# Tracing a nanobody's interface with a DUF1902 protein

The target was the DUF1902 domain-containing protein from a Rhodothermaceae bacterium.

Target sequence: MARTYSVTISVYEDGTLAITDSDITGLIIEVSSTEELLAELPRVASELLRLNHGLTDKEIAEAALIPQIIPVDDSVHQQITTALLSLPRQLGACVDHSHSPQYA

Starting nanobody, numbered sequentially along the chain: EVQLVESGGGLVQTGGSLRLSCTASGSLSSFILMGWYRQVPGTQYELVAGISPRGQEYYEDSVKGRFTISRDNAKNTLYLQMNSLKPEDTGMYYCAGFGRGADPFSWGQGTQVTVSS

This is the structural model for those sequences.
């Protein structure tokens, strides 16, 4: 079953991109560029879905992120929207839980 | 390579308070997200509270109003103030962080919190 999760991306005046609201519990990361966002968001979202929502690896791989951007202006909105076209529609096989916390 | 070390756990009565500390071996600015998780053995880890570098906070519904996450960047320390504790708050509490780059995920070893009825 495919699942969709919203992520609200806020853009601050200093160029910081932050997830300020999401259906994924605890997803409140901040990054300094769209490149960093594309690198970090899928990994962190996948781990939080496993840890906080109890999803299996298959469910995570099929999950989709639906971005919503809160820009400072239309130019920034278009720029970030274009960059997010590189964001995978589904998280795919990006999950690696070999380092999941256990006990010592 | 940043190490996280938790402390401040213990045994406390229902209604009591504890403050957990998590000291990092490096700068907290190396994390894009930090938080506290807890686990009762045989269950999944549960996110209790999280904090972003600029201070945006997240709390699980069951701890809202009772727990407060904070950080002191000068001391490289993350805190969890736990008030009005309940037996259901019993568990092993872990400080966790997501760093930047390829694989900068970190957990501490945990600190036990036990709340007696």
């Amino acid at each position: 079953m495919a699942r969709t999760y919203s992520v609200t991306i806020s853009v601050y005046e200093d160029g910081t991109l932050a997830i300020t609201d999401s259906d994924i519990t605890g997803l409140i990361i901040e990054v300094s560029s769209t490149e960093e966002l594309l690198a970090e968001l899928p990994r962190v979202a996948s781990e939080l879905l496993r840890l906080n929502h109890g999803l299996t690896d298959k469910e995570i791989a099929e999950a989709a992120l639906i971005p919503q951007i809160i820009p400072v202006d239309d130019s920034v909105h278009q720029q970030i929207t274009t960059a997010l076209l590189s964001l995978p529609r589904q998280l795919g096989a990006c999950v690696d839980h070999s380092h999941s916390p256990q006990y010592a | 390579e940043v190490q996280l070390v938790e402390s401040g756990g213990g045994l406390v009565q229902t209604g009591g308070s504890l403050r957990l500390s998590c000291t990092a071996s490096g700068s907290l600015s190396s994390f894009i997200l930090m938080g506290w998780y807890r686990q009762v053995p045989g269950t999944q880890y549960e996110l209790v509270a999280g904090i972003s570098p600029r201070g945006q906070e997240y709390y699980e519904d069951s701890v809202k109003g009772r727990f407060t996450i904070s950080r002191d960047n000068a001391k490289n320390t993350l805190y969890l103030q736990m008030n009005s504790l309940k037996p259901e708050d019993t568990g092993m509490y872990y400080c966790a962080g997501f760093g930047r780059g390829a694989d900068p995920f970190s957990w501490g070893q945990g600190t036990q919190v036990t709340v007696s009825s």

All structures and binding outcomes here were predicted by a model rather than measured.

## CDR2 and the target's loop and strand

The first step, Y58T in CDR2, left predicted affinity about the same. The tyrosine had rested against target loop residues T25 and G26, whereas threonine met target I28 on the adjoining strand. One contact may have compensated for the other, and the starting design remained the running best.

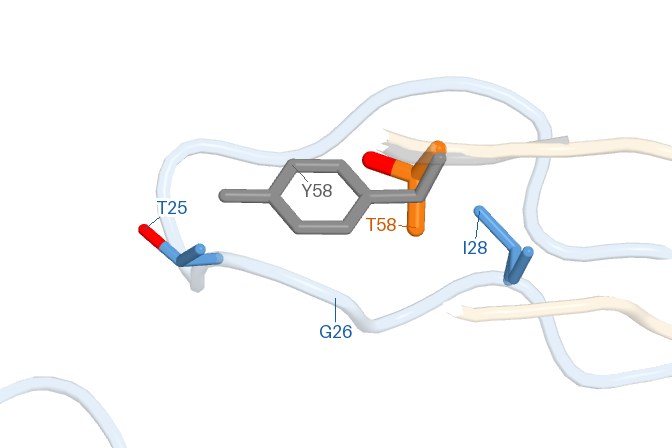
Y58T beside target T25, G26 and I28, with the old side chain gray, the new one orange and target residues blue. In every panel, a dashed line is a polar contact in that particular model; some don't hold up in repeat predictions, and the text doesn't count them.

Combining L33V in CDR1 with S52H in CDR2 decreased predicted affinity. L33 had lain against target I28 and I29, while S52 touched I28 and hydrogen-bonded to target E30. The variant could not be placed reliably, so its contacts offered no explanation, and it was dropped.

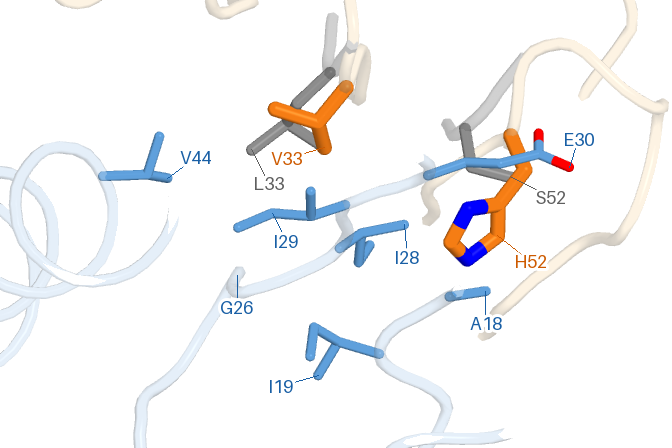
S52H and L33V near target I28, I29 and E30.

G50E in CDR2 and G99Y in CDR3 together increased predicted affinity and were carried forward. G50 had only grazed target I28, while glutamate reached target G26. Position 99 exchanged a faint contact with target E40 for one with target R43. Binder Q56 gained target T20, but S52 lost its contacts. Filling space at position 50 may have helped, though neither mutation was tested alone.

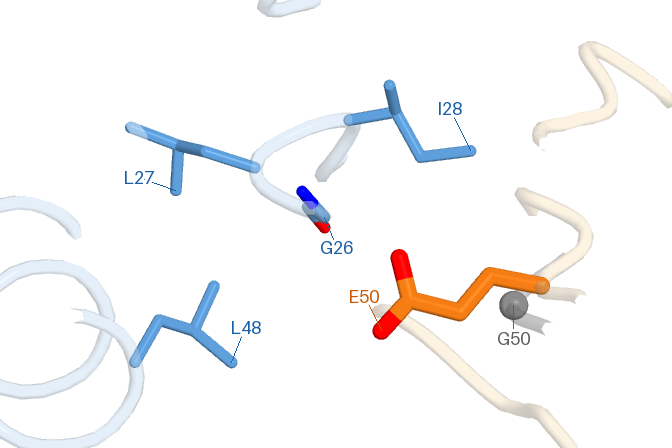
G50E among target G26, L27, I28 and L48.

## The CDRs across the strands and helix

With R54Y in CDR2 and F98R in CDR3, predicted affinity decreased sharply. R54 had touched target Y12 and E30, bonding to the latter through its backbone, and F98 had covered V44, E47 and L48 on the target helix. No dependable pose emerged. A charge may have been costly on that largely nonpolar helix patch, but the pair left the cause open.

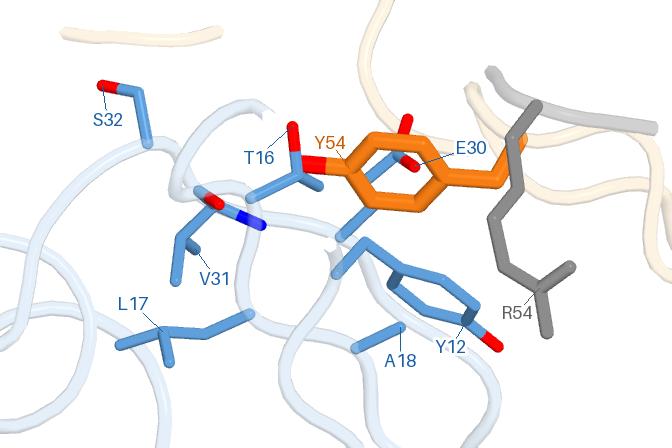
R54Y laid onto the earlier design's pose, near target Y12, T16 and E30.

R54G with F98L also brought a large decrease in predicted affinity, again without a reliable pose. Glycine removed the side chain beside the target strands, and leucine kept position 98 hydrophobic but lacked the broad ring. Neither pair was kept.

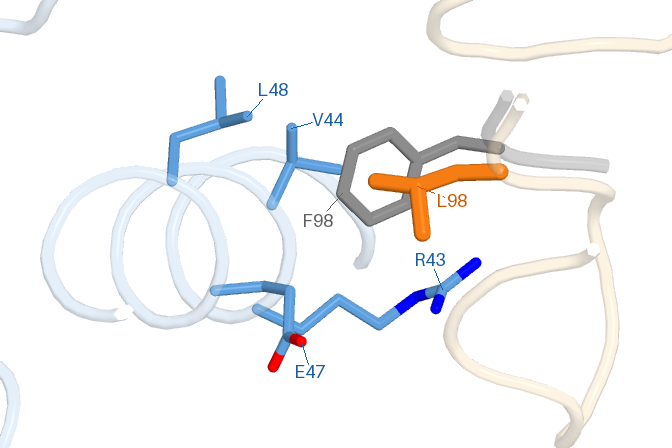
F98L laid onto the earlier design's pose, facing target R43, V44, E47 and L48.

On its own, L33V made little difference to predicted affinity and was not adopted. Valine preserved the hydrophobic contacts with target I28 and I29, although binder framework residue L47 lost target N52. This pointed to S52H as the likelier cause of the second step's decrease, though the background had since changed.

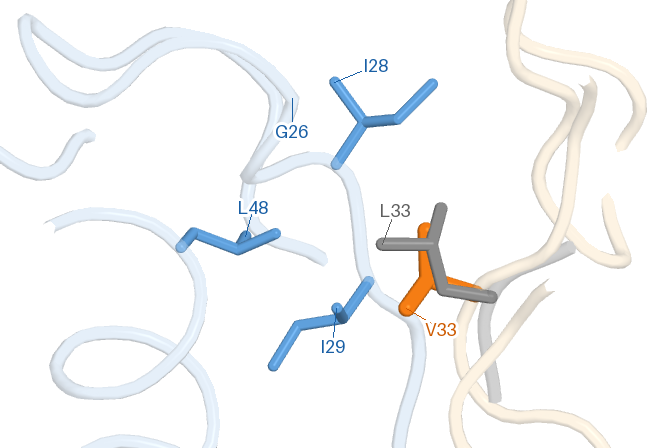
L33V beside target G26, I28, I29 and L48.

E50V and the CDR3 mutation P104R produced a large increase in predicted affinity, giving a new running best. Valine retained target G26 and added I28, a natural partner for a nonpolar side chain. Proline had scarcely reached target R43, whereas arginine lay along target E47 and formed a salt bridge with it, despite the nearby positive charge of target R50. Binder S52 also recovered its hydrogen bond to target E30. Either mutation, or both, could have driven the gain.

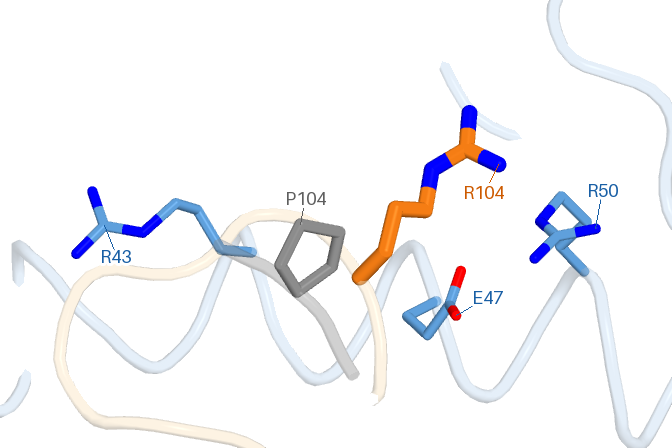
P104R near target R43, E47 and R50.

After R104Q, predicted affinity held roughly steady. Glutamine gave up the salt bridge and only brushed target E47, but the like-charge pairing disappeared and binder D103 gained a salt bridge to target R43. The bridge to E47 therefore seemed dispensable, perhaps because these effects balanced. The running best kept R104.

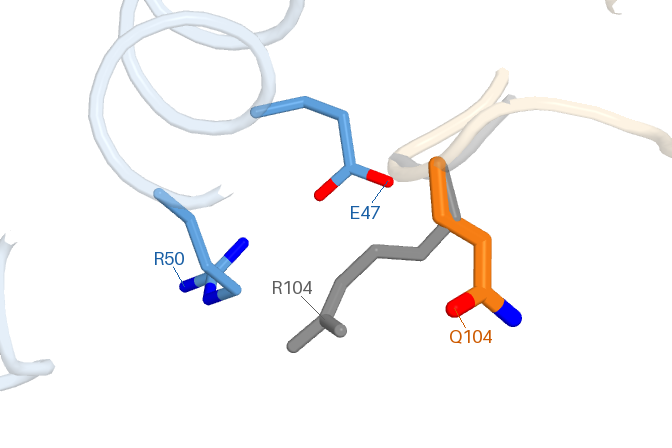
R104Q beside target E47 and R50.

## Around target I28, I29 and E30

The neighboring CDR2 mutations S52I and P53N decreased predicted affinity and were discarded. Isoleucine traded serine's hydrogen bond to target E30 for nonpolar contacts with target I28 and I29, while asparagine retained little of proline's contact with E30. Binder L33 and V50 lost contacts too, suggesting that the disturbance spread beyond the mutated sites.

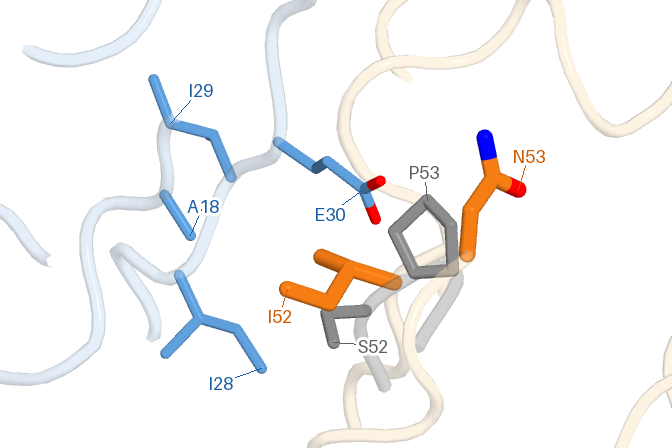
S52I and P53N near target A18, I28, I29 and E30.

V50T left predicted affinity essentially unchanged, so valine stayed. Threonine, similar in shape, still met target I28 and added a hydrogen bond to the backbone of target G26. Meanwhile, binder R54 lost a salt bridge with target E30, which may have offset any benefit.

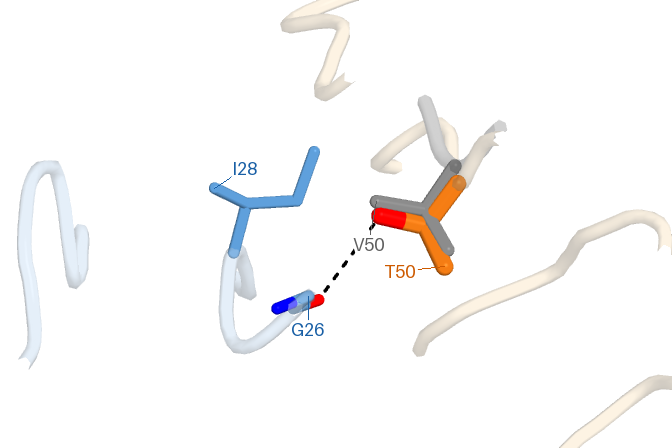
V50T beside target G26 and I28.

Pairing S52G with Y58R decreased predicted affinity. Glycine had no hydroxyl to offer target E30. Arginine left target T25 and G26 to touch I28 and hydrogen-bond to the backbone of target T20. Binder R54 also lost its backbone bond to E30, so weaker anchoring around that glutamate was a plausible cause. The running best stood.

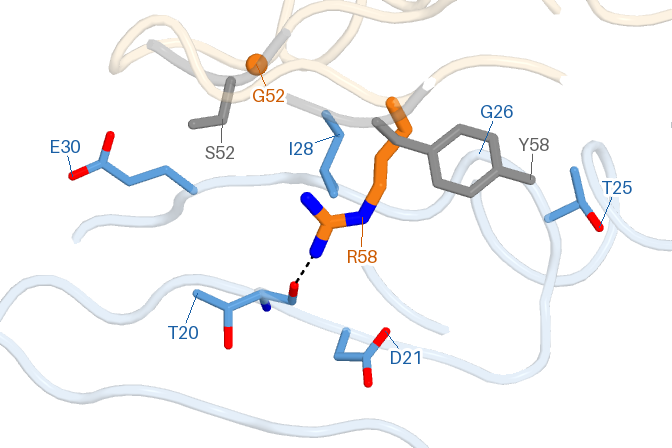
Y58R and S52G among target T20, T25, G26, I28 and E30.

L33T with the CDR2 mutation E57M had no clear effect on predicted affinity, and neither was retained. Leucine had contacted target I28, I29 and L48; threonine kept I29 and hydrogen-bonded to the backbone of I28. Position 57 only skimmed target I28 before and after. A polar group appeared tolerable at position 33, perhaps because the strand supplied a partner.

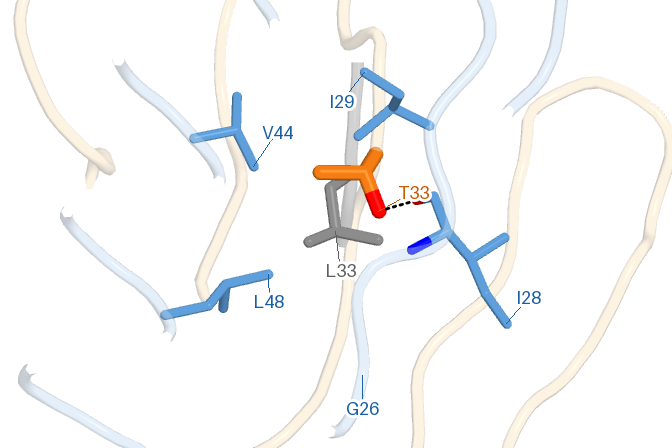
L33T near target I28, I29 and L48.

When I32N in CDR1 was combined with V50I, predicted affinity stayed about level. Asparagine kept isoleucine's contact with target I29 and turned its contact with target E40 into a hydrogen bond. I50 met target G26 and I28 just as valine had. Both substitutes seemed to do much the same job as their predecessors, and the running best was unchanged.

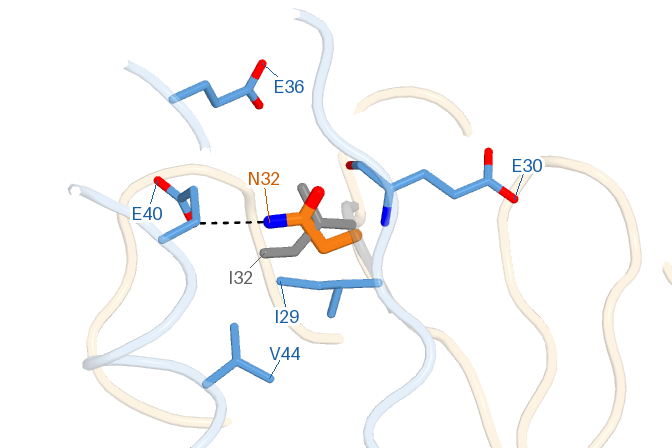
I32N near target I29, E30 and E40.

S52W and Q56L, both in CDR2, caused a steep decrease in predicted affinity and were rejected. S52 had hydrogen-bonded to target E30, while Q56 had bonded to the backbone of target T20 and touched T20 and I28. The variant's placement was too uncertain to interpret, but tryptophan may have been too large for serine's site.

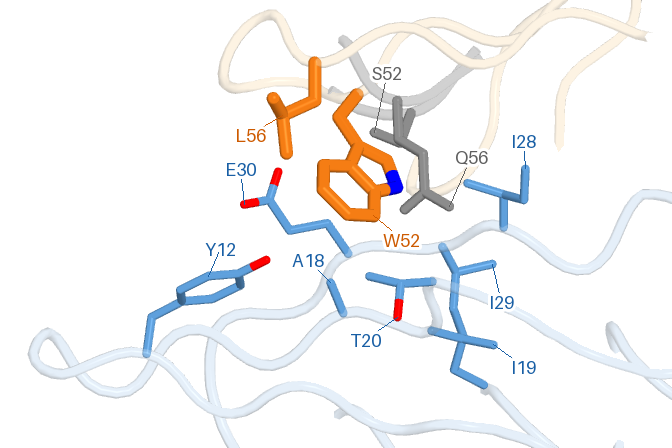
S52W and Q56L among target T20, I28, I29 and E30.

Q56V alone hardly altered predicted affinity and was not carried forward. Valine maintained contact with target T20 and I28 without the hydrogen bond. Since position 56 tolerated this nonpolar residue, S52W became the stronger suspect in the preceding step, although leucine itself was never isolated.

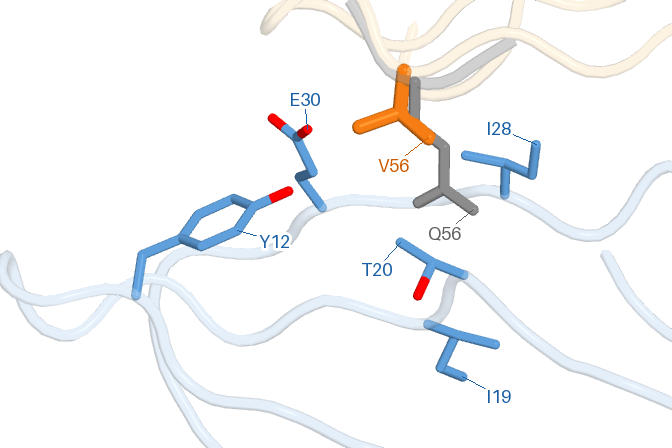
Q56V beside target I19, T20, I28 and E30.

With S52H and R104H, predicted affinity decreased greatly. H52 touched target I28, I29 and E30 and bonded to the backbone of the last two, while H104 replaced the salt bridge to target E47 with a hydrogen bond. Yet binder V50 lost target G26, and R54 lost its packing against target T16 and its backbone bond to E30. Given the tolerance of R104Q, H52 probably made its contacts at its neighbors' expense. The pair was set aside.

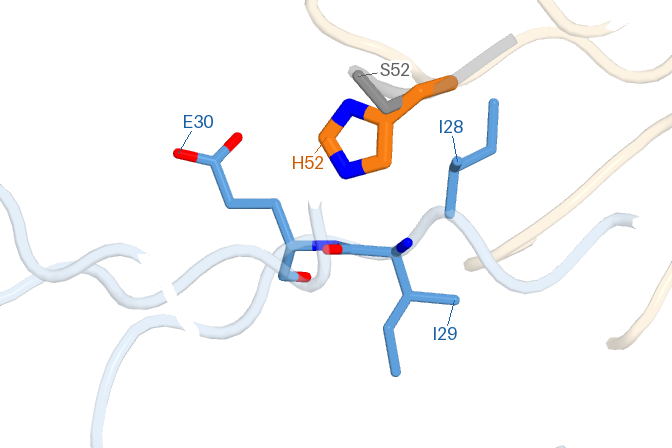
S52H beside target I28, I29 and E30.

P53S increased predicted affinity and joined the running best. Proline had simply rested against target E30, whereas serine hydrogen-bonded to it through both backbone and side chain. Proline lacks a backbone NH, so serine supplied new donors for the carboxylate, a likely source of the gain. Binder Q56 also gained hydrogen bonds to target E30 and the I19 backbone, and D103 paired with target R43, although R54 lost its salt bridge to E30.

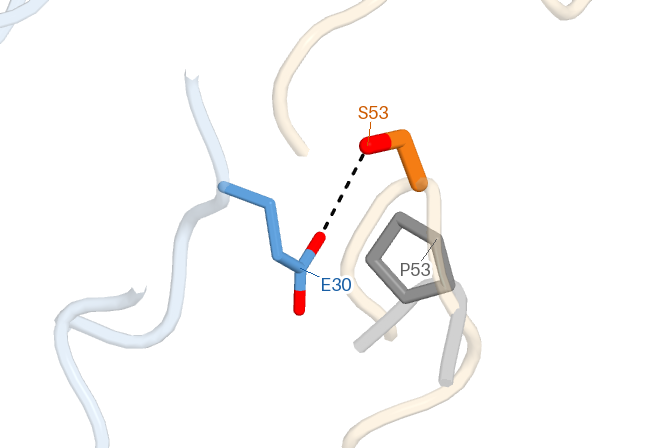
P53S beside target E30.

R54G with Y58S left predicted affinity much as it was, and the pair was not kept. Glycine lost arginine's salt bridge to target D14 and hydrogen bond to target T16 but preserved the backbone bond to E30. Serine gave up target T25 and G26 and only grazed I28. Both original side chains thus seemed dispensable here, which suggested that replacing F98 had caused the earlier decreases involving position 54, albeit in a different background.

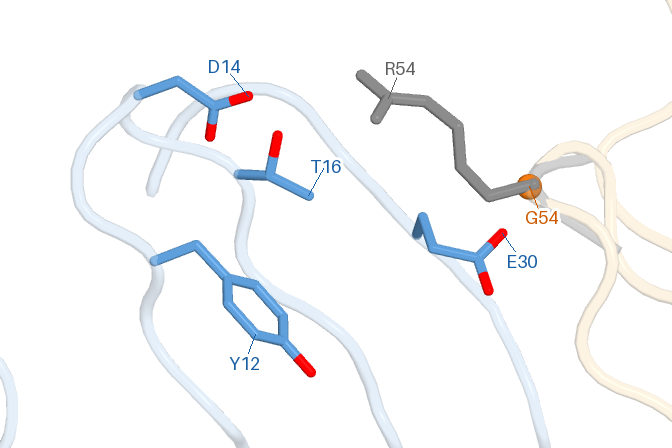
R54G near target Y12, D14, T16 and E30.

## The whole interface

The best design carried G50V, P53S, G99Y and P104R relative to the start, with a large increase in predicted affinity and a confidently modelled interface.

Final sequence: EVQLVESGGGLVQTGGSLRLSCTASGSLSSFILMGWYRQVPGTQYELVAVISSRGQEYYEDSVKGRFTISRDNAKNTLYLQMNSLKPEDTGMYYCAGFYRGADRFSWGQGTQVTVSS

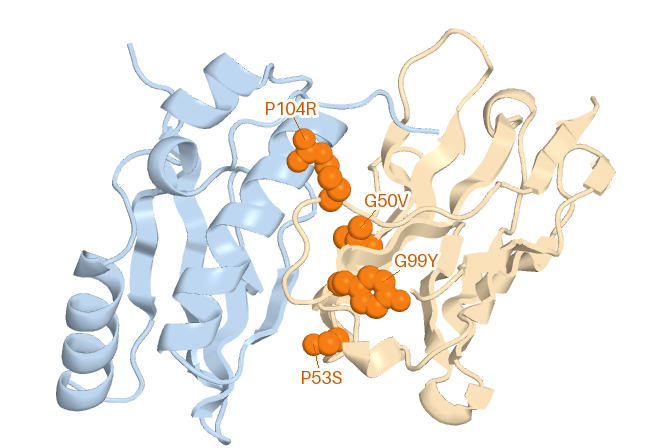
The final complex, with the target pale blue, the binder pale orange and side chains that differ from the start as orange spheres.

The predictions favored small hydrogen-bond donors around target E30: serines at binder positions 52 and 53, supported by the backbone of 54. Beside target G26 and I28, position 50 did comparably well with the branched side chains of valine, threonine and isoleucine. On the target helix, the favored design placed aromatic F98 over V44 and E47, with binder F105, Y37 and W107 around target L51, although those three were never varied. Arginine or glutamine served at position 104, while positions 32, 33 and 56 accepted both polar and nonpolar residues that kept contact with the strands.

The predictions argued against enlarging or removing the S52 side chain, or replacing the F98 ring. Those mutations always came with a second one, but every variant containing them decreased predicted affinity, even when the new residue made contacts of its own.